The binder covered a patch of phosphate propanoyltransferase, from the Parcubacteria group, made of several loops and the strands beside them. Two proline-containing loops lay at one end of the patch, and an exposed phenylalanine and a cluster of basic side chains lay further along. The binder, a helical minibinder of 67 residues, met this surface mainly with its first helix.

Target sequence: MKVICEVSNKHCHLTEETSKKSGLNLTKLKDISQPGQWVSKEYYSDGTEDFRVIMPCRSEDQFELSLTDWIKRFGRDTEPKWKRNKEAGYVVTLRHLHISDKQAKEFGLKDGDFVSIRKEGIRAGQLDKVLVRISPNFDFRVHLDTDEANALYIKNGEEVDLIVT

Starting binder: SPSREKLAVAISILQMEVMDGIAGEKGKEILRALREGKATRELIRAFLRDVKPARVVREALEELLRQ

In silico complex, binder last:
């Protein structure tokens, strides 16, 4: 079956405090799939890198990096802070499937399960360990970072094959 | 009472904070109760006492307490 991929660029979630201290007037670039959430036109700078901001503000600051960005910032010999649970600060996001509880039930999926995706073409391949995240409000989407998308030559909004075992 | 839209946004943010581990077990409980329309005043007060959620979540829950 097919699923749409969203390719996540480097972005952050800010507290109200950090947002206010930044002096930025954040304006909407576009809505994202989560209800009431949107990505900013403006970038937040931490002094080293620029991040698109996902609004509304959250209770803790979080900066989501690709693995390439992590390596550039912290070095190849460091273990990334993998985003699985609450992680304030700099994290590398795990590839994941957003799916509604109704669809998850139809596919026999539970929150925390793993699925795979497959892409055909010049950089054909398969990514395993796609983390299933279930919510009634989720659109059916696979979320990849730029490294994962580039490895399989997946453009934002393209469909891939979802493999449920 | 908050509008349906305001409550939907608050639930969306609360869900992300639950999935990120920020809202803890009380966050999981209040999220389930809100989705089922069964959030009691006692549960909301306990959550707000123990957890400091994002402002949009806190404000929506405080509005629920006022009805």
């Amino acid at each position: 079956m097919k699923v749409i991929c969203e390719v996540s660029n480097k972005h952050c979630h800010l507290t109200e405090e950090t947002s206010k201290k930044s002096g930025l007037n954040l304006t909407k670039l576009k809505d994202i799939s989560q209800p009431g959430q949107w990505v900013s036109k403006e970038y937040y700078s931490d002094g080293t890198e620029d991040f698109r901001v996902i609004m509304p503000c959250r209770s803790e600051d979080q900066f989501e990096l690709s693995l390439t960005d992590w390596i550039k910032r912290f070095g190849r010999d460091t273990e990334p802070k993998w985003k699985r649970n609450k992680e304030a600060g700099y994290v590398v996001t795990l590839r994941h499937l957003h799916i509604s509880d109704k669809q998850a039930k139809e596919f026999g999926l539970k929150d925390g399960d793993f699925v795979s995706i497959r892409k055909e073409g010049i950089r054909a391949g398969q990514l395993d360990k796609v983390l299933v995240r279930i919510s009634p409000n989720f659109d059916f989407r696979v979320h990849l970072d730029t490294d994962e998308a580039n490895a399989l030559y997946i453009k934002n909004g393209e469909e891939v094959d979802l493999i449920v075992t | 009472s908050p509008s349906r839209e305001k409550l939907a946004v608050a639930i969306s943010i609360l869900q992300m904070e639950v999935m990120d581990g920020i809202a803890g077990e009380k966050g999981k409980e209040i999220l389930r109760a809100l989705r089922e329309g069964k959030a009691t005043r006692e549960l909301i007060r306990a959550f707000l006492r123990d957890v400091k959620p994002a402002r949009v979540v806190r404000e929506a829950l405080e509005e629920l307490l006022r009805q």

All structures and changes in binding described here came from computation, not from measurement. Each step made one or two swaps in the best design so far and was compared with it.

## Step 1: Q15L

Q15, on the binder's first helix, rested against target S135 and hydrogen-bonded to it. With Q15L, predicted engagement of the target was comparable to that of the starting design.

Leucine gave up the hydrogen bond but lay against both S135 and F138 of the target. The new nonpolar contact may have offset the lost polar one. The swap was not kept.

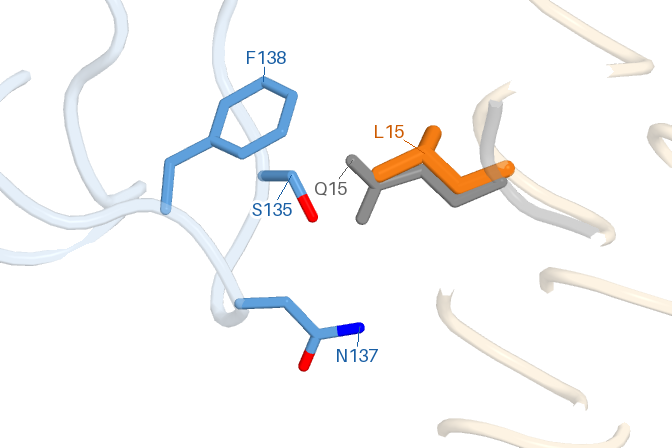
Q15L beside target S135, N137 and F138, with the old side chain in gray, the new one in orange and target residues in blue. These views use one predicted model apiece and draw its polar contacts as dashes; the text follows the consensus of the predictions, so the two can differ.

## Step 2: P53N

P53 sat in the binder loop before the fourth helix and only grazed target S59. Predicted affinity following P53N turned out higher, and the swap was carried forward.

Asparagine made no more contact than proline had. Elsewhere, binder E17 and D20 settled against target R58 and K83 respectively, while binder S12 and Q15 each lost a hydrogen bond and I13 left target P56. Removing the rigid proline may have let the loop relax, but the contacts gave no clear explanation.

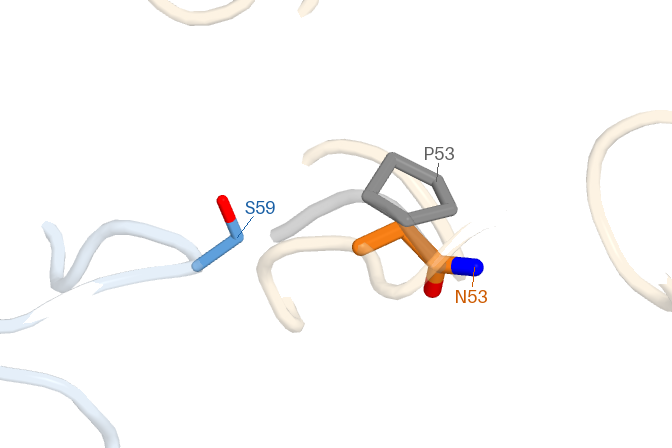
P53N in a binder loop, shown with target S59.

## Step 3: Q15Y and R35K

Binder Q15 now only brushed target I134 and S135, while R35, on the second helix, hydrogen-bonded to S135. The binder with Q15Y and R35K was expected to bind about as avidly as the best design so far.

Tyrosine hydrogen-bonded to target D111 and the backbone of I134, and lay against I134 and F138. However, the shorter lysine found no lasting partner, and binder M19 lost touch with F138. Gains and losses may have cancelled. Neither swap was kept.

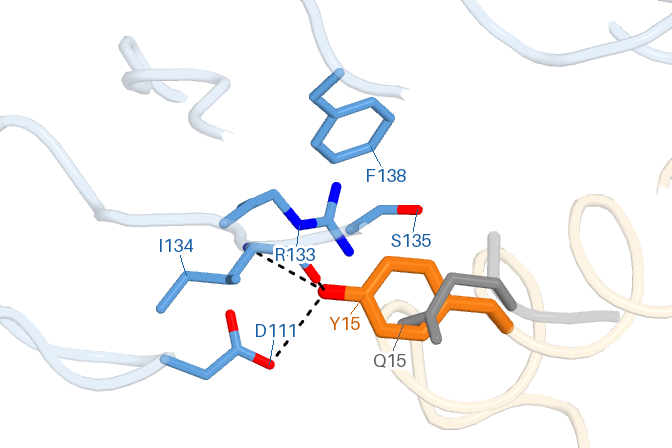
Q15Y among target D111, R133, I134, S135 and F138.

## Step 4: V9T

V9, early in the binder's first helix, leaned on target G36. According to the model, V9T improved binding, and it was carried forward.

Threonine touched both G36 and P56 of the target. Binder S12 regained its hydrogen bond to the backbone of target P35, and binder I13 returned to P56. Binder D20 traded its packing against target K83 for a backbone hydrogen bond with K86. Threonine keeps valine's branched shape but is more polar, which may suit a spot beside exposed loop backbone, although it made no hydrogen bond of its own to the target.

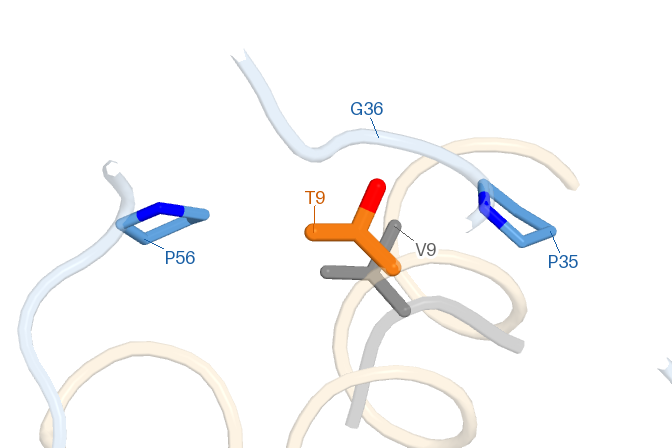
V9T next to target P35, G36 and P56.

## Step 5: M19Q

M19, late in the binder's first helix, lay against target R133 and F138 and hydrogen-bonded to R133 through its backbone. From what the model said, M19Q likely diminished binding.

Glutamine retained those contacts and added a hydrogen bond to the backbone of target I134, but binder D20 lost its backbone bond with target K86. A polar amide pays more than methionine for leaving water, and the added bond may not have covered that cost. M19 stayed.

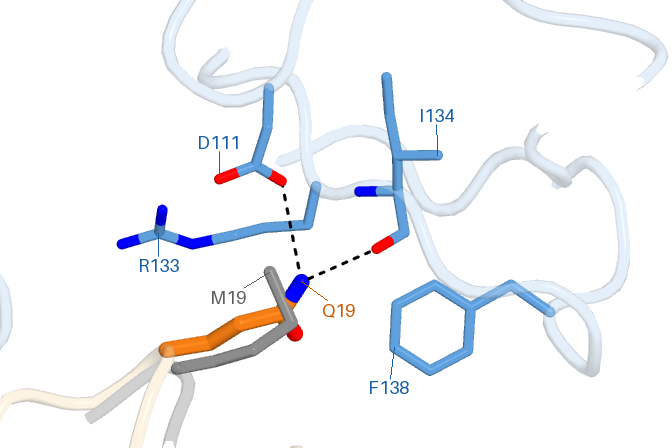
M19Q with target D111, R133, I134 and F138.

## Step 6: S12L

Binder S12 nestled against target P35 and hydrogen-bonded to both the P35 backbone and Q37. S12L was predicted to loosen the binder's grip severely.

The variant could not be placed on the target with confidence, so there were no new contacts to interpret. Leucine lacks a hydroxyl and was probably too bulky for a position so close to the target loop. The swap was dropped.

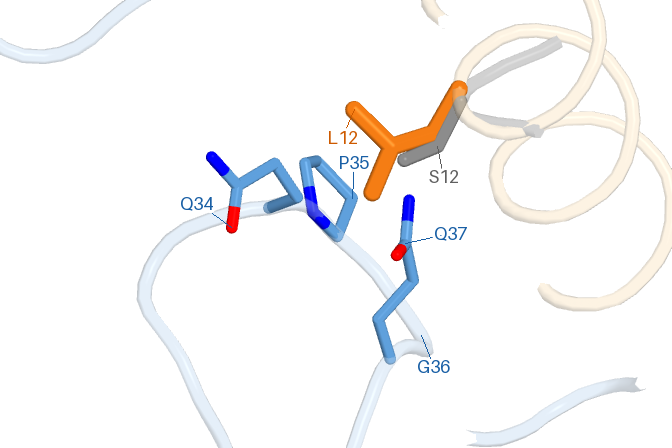
S12L laid onto the earlier design's pose, near target Q34, P35, G36 and Q37.

## Step 7: T9S and M16E

Binder T9 touched target G36 and P56, and M16, midway along the same helix, lay against target R58 and F138. With T9S and M16E together, modelled engagement was greatly reduced.

Serine only skimmed target P35, G36 and P56. Glutamate gave up F138 but formed a salt bridge with R58 and a hydrogen bond with target Q37, and binder D20 gained a hydrogen bond to target Q62. The new polar bonds apparently did not make up for the lost packing, though the blame could not be divided between the swaps. Both were discarded.

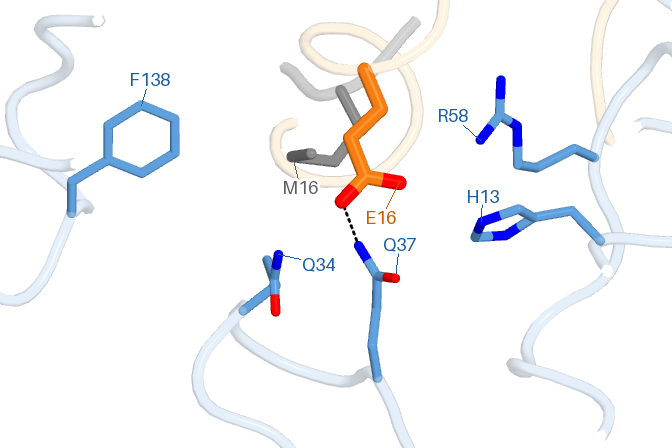
M16E with target H13, Q34, Q37, R58 and F138.

## Step 8: K52R and V56P

K52, in a binder loop, rested on target S59, hydrogen-bonded to its backbone and formed a salt bridge with target E60. V56, in the binder's fourth helix, touched target P56. Predicted affinity after K52R and V56P came out far lower.

Arginine held on to S59 but lost the salt bridge, and proline still touched target P56. Binder I13 lost target Q37 and R58, while binder M16 shifted from R58 to target Q34. The missing charge pair could have been responsible, as could a proline distorting the helix. Neither swap was kept.

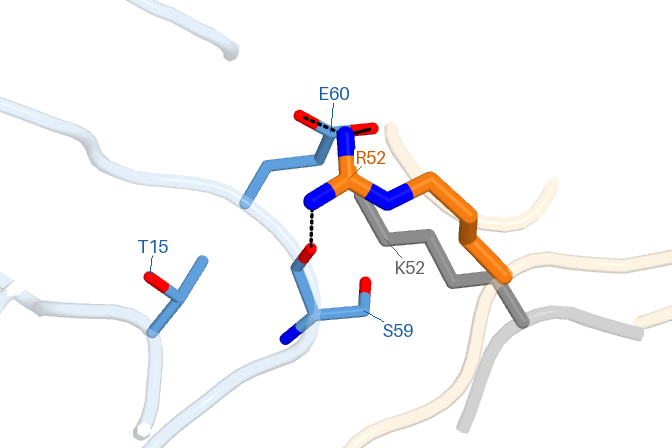
K52R near target T15, S59 and E60.

## Step 9: A8S and D20V

Binder A8 made only slight contact with target P35. D20, at the far end of the first helix, formed salt bridges with target R58 and K83 and a backbone hydrogen bond with K86. The binder with A8S and D20V was expected to bind less avidly than the best design so far.

It took up a different pose. Serine had no stable contact, and valine lay against target V7, S8 and N9, with a backbone hydrogen bond to N156. Losing the charge that matched the basic cluster was a plausible cause, although A8S may have contributed. The pair was dropped.

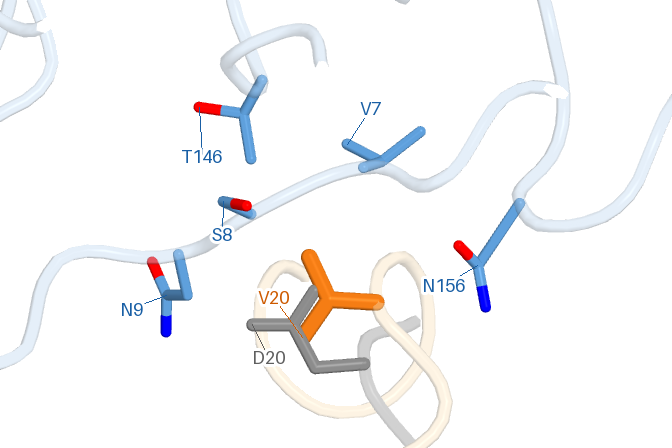
D20V with the old binder laid onto the new pose, near target V7, S8, N9, T146 and N156.

## Step 10: D20P

D20P replaced the same binder aspartate, the partner of target R58, K83 and K86, this time on its own. The takeaway from the prediction was that binding deteriorated sharply.

No reliable bound arrangement emerged. Proline carries no charge, lacks a backbone NH and tends to disrupt helices, so it may have cost both the salt bridges and the local shape. D20 stayed.

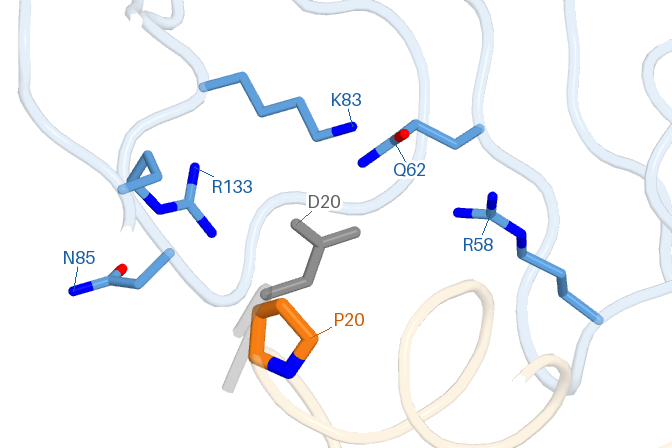
D20P laid onto the earlier design's pose, near target R58, Q62, K83, N85 and R133.

## Step 11: T9A and M19Y

Binder T9 sat against target G36 and P56, and binder M19 against target R133 and F138. By the model's account, T9A with M19Y likely weakened binding a great deal.

Alanine reached only G36. Tyrosine kept R133 and F138, lost the backbone bond to R133, and added hydrogen bonds to target D111 and the backbone of I134. The loss at position 9 may have outweighed these additions, or the ring may itself have fitted poorly. Both swaps were set aside.

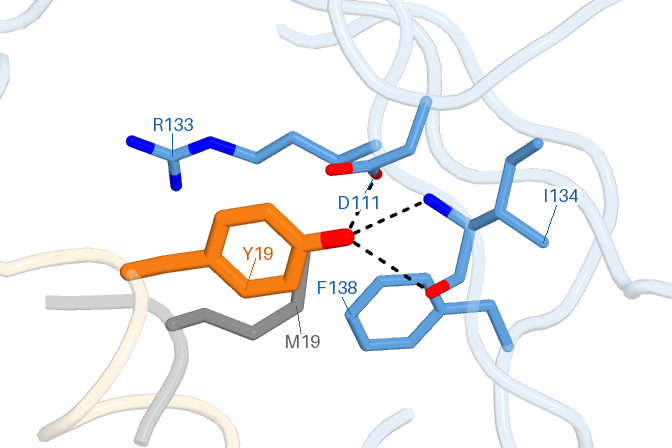
M19Y among target D111, R133, I134 and F138.

## Step 12: M16G

M16G removed the binder side chain that lay against target R58 and F138. The modelled grip on the target became much looser.

Glycine made no persistent contact, and the binder moved to a different pose. In this design, methionine may have helped hold the helix in place, and glycine also tends to destabilize helices. The swap was not kept at this step.

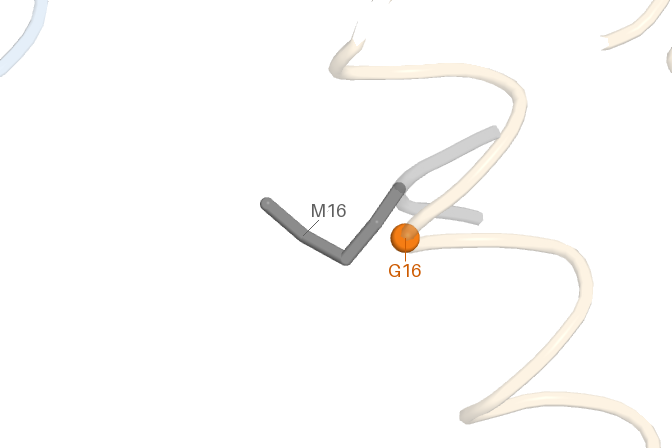
M16G with the old binder laid onto the new pose, where no target residue is close enough to be drawn.

## Step 13: S12Q

S12Q put a longer polar side chain in place of the binder serine that hydrogen-bonded to target Q37 and the backbone of P35. Predicted engagement fell far below that of the best design so far.

Glutamine lay against target Q34 and P35 but made neither hydrogen bond. Binder I13 lost target P56, and binder M16 picked up Q34. Taken with S12L, this suggested that polarity alone was not enough and the side chain also had to be short. S12 stayed.

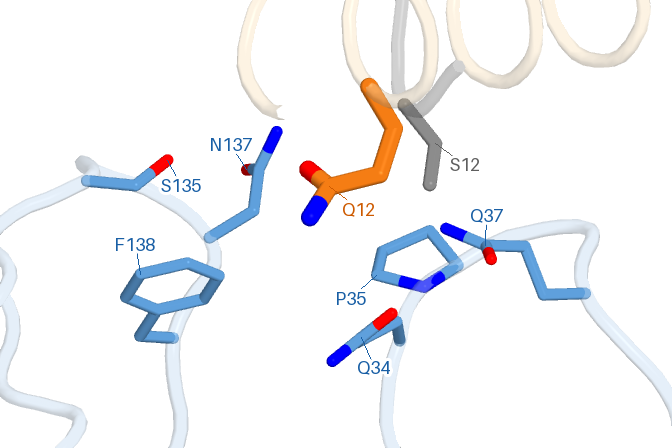
S12Q with target Q34, P35, Q37, S135, N137 and F138.

## Step 14: T9A

T9A, now made alone, trimmed the binder threonine that touched target G36 and P56. Computed affinity turned out much lower.

Alanine only grazed target P35 and G36 and did not reach P56. This swap was therefore enough to produce a loss like that of step 11, leaving the effect of M19Y unknown. Together with the valine, threonine and serine variants, it suggested that a branched side chain was needed to fill this space. T9 stayed.

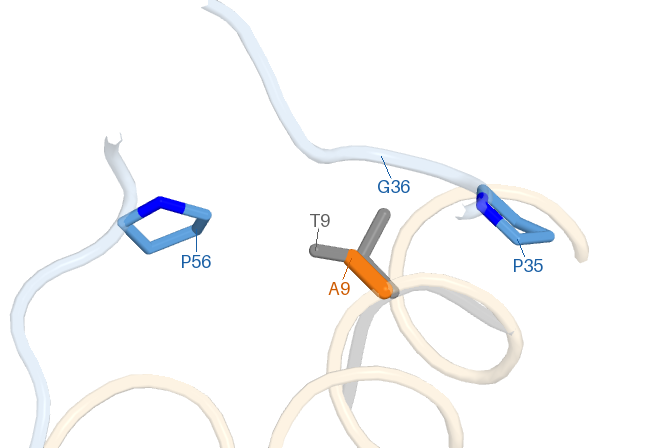
T9A beside target P35, G36 and P56.

## Step 15: I13V

I13, on the binder's first helix, lay against target Q37, P56 and R58. The binder with I13V was predicted to bind more avidly than the best design so far, and the swap was carried forward.

Valine, one carbon smaller, kept Q37 and P56 but no longer reached R58. Binder D20 also lost its salt bridge with R58. These losses did not explain the gain, though the smaller side chain may have eased crowding.

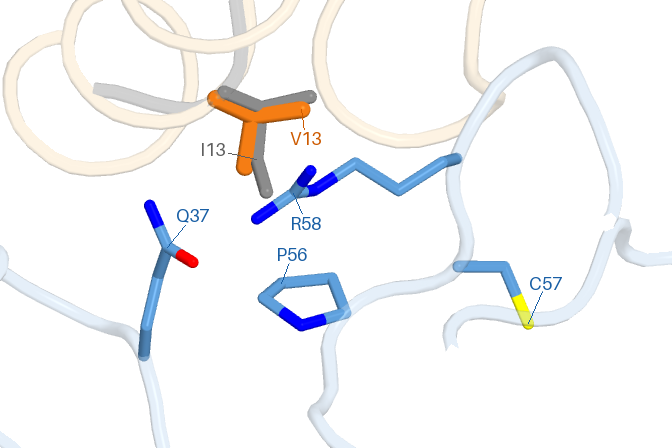
I13V with target Q37, P56, C57 and R58.

## Step 16: M16G and R55Q

Binder M16 still lay against target R58 and F138. R55, on the binder's fourth helix, rested on target E16 and formed a salt bridge with it. For M16G with R55Q, the model's verdict was that binding improved, and both swaps were kept.

Glycine just brushed R58, while glutamine stayed against target E16 with a backbone hydrogen bond in place of the salt bridge. Binder D20 regained its salt bridge with R58 and settled against target K83, although it came near the like charge of target E64 and lost its backbone bond with K86. Binder R35 lost contact with target P136.

Removing methionine may have left R58 room to pair with D20. Yet M16G had fared very badly in step 12, when neither V13 nor Q55 was present. Its effect probably depended on one or both of them, and neither swap here could take the credit alone.

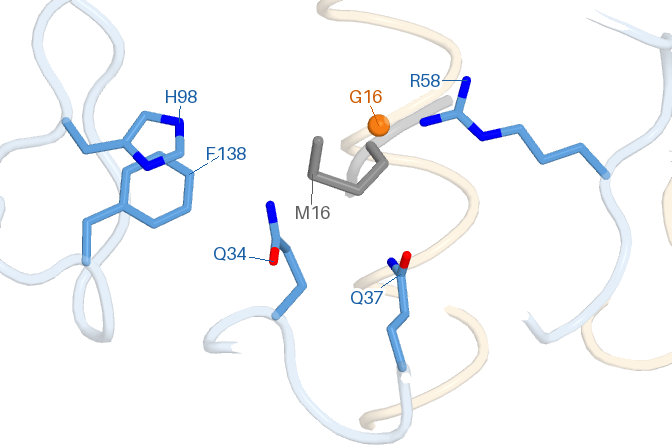
M16G with target Q34, Q37, R58, H98 and F138.

## The final design

The best design overall came from step 16 and carried V9T, I13V, M16G, P53N and R55Q. It was predicted to bind far better than the starting design, with a confidently modelled interface.

Final binder: SPSREKLATAISVLQGEVMDGIAGEKGKEILRALREGKATRELIRAFLRDVKNAQVVREALEELLRQ

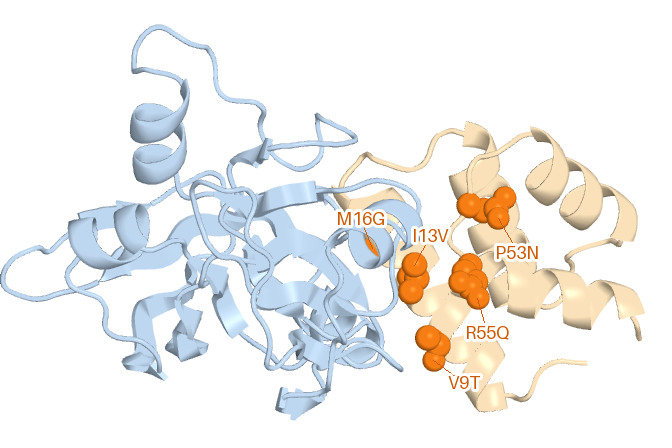
The whole final complex, with the target in pale blue, the binder in pale orange and the side chains that differ from the start as orange spheres.

## What this target wants from a binder

The predictions favored a close fit of small side chains against target P35, G36, Q37 and P56. That meant a branched threonine at binder position 9, a hydrogen-bonding serine at 12 and a compact valine at 13. Further along, they favored aspartate at 20, facing target R58, K83 and R133, and methionine over glutamine at 19, against R133.

Binder E17 and K52 held the backbone of target S59, with K52 also pairing with target E60, and binder I22, A54 and V56 added nonpolar contacts. Asparagine was preferred to proline at binder position 53, while the swaps tried at 15 brought no predicted gain.

The predictions argued against shrinking position 9, enlarging 12, putting proline or valine at 20, and combining K52R with V56P. Glycine at 16 was favored only alongside V13 and Q55. Extra hydrogen bonds were no guarantee of better predicted binding, and keeping the first helix well seated appeared to matter more.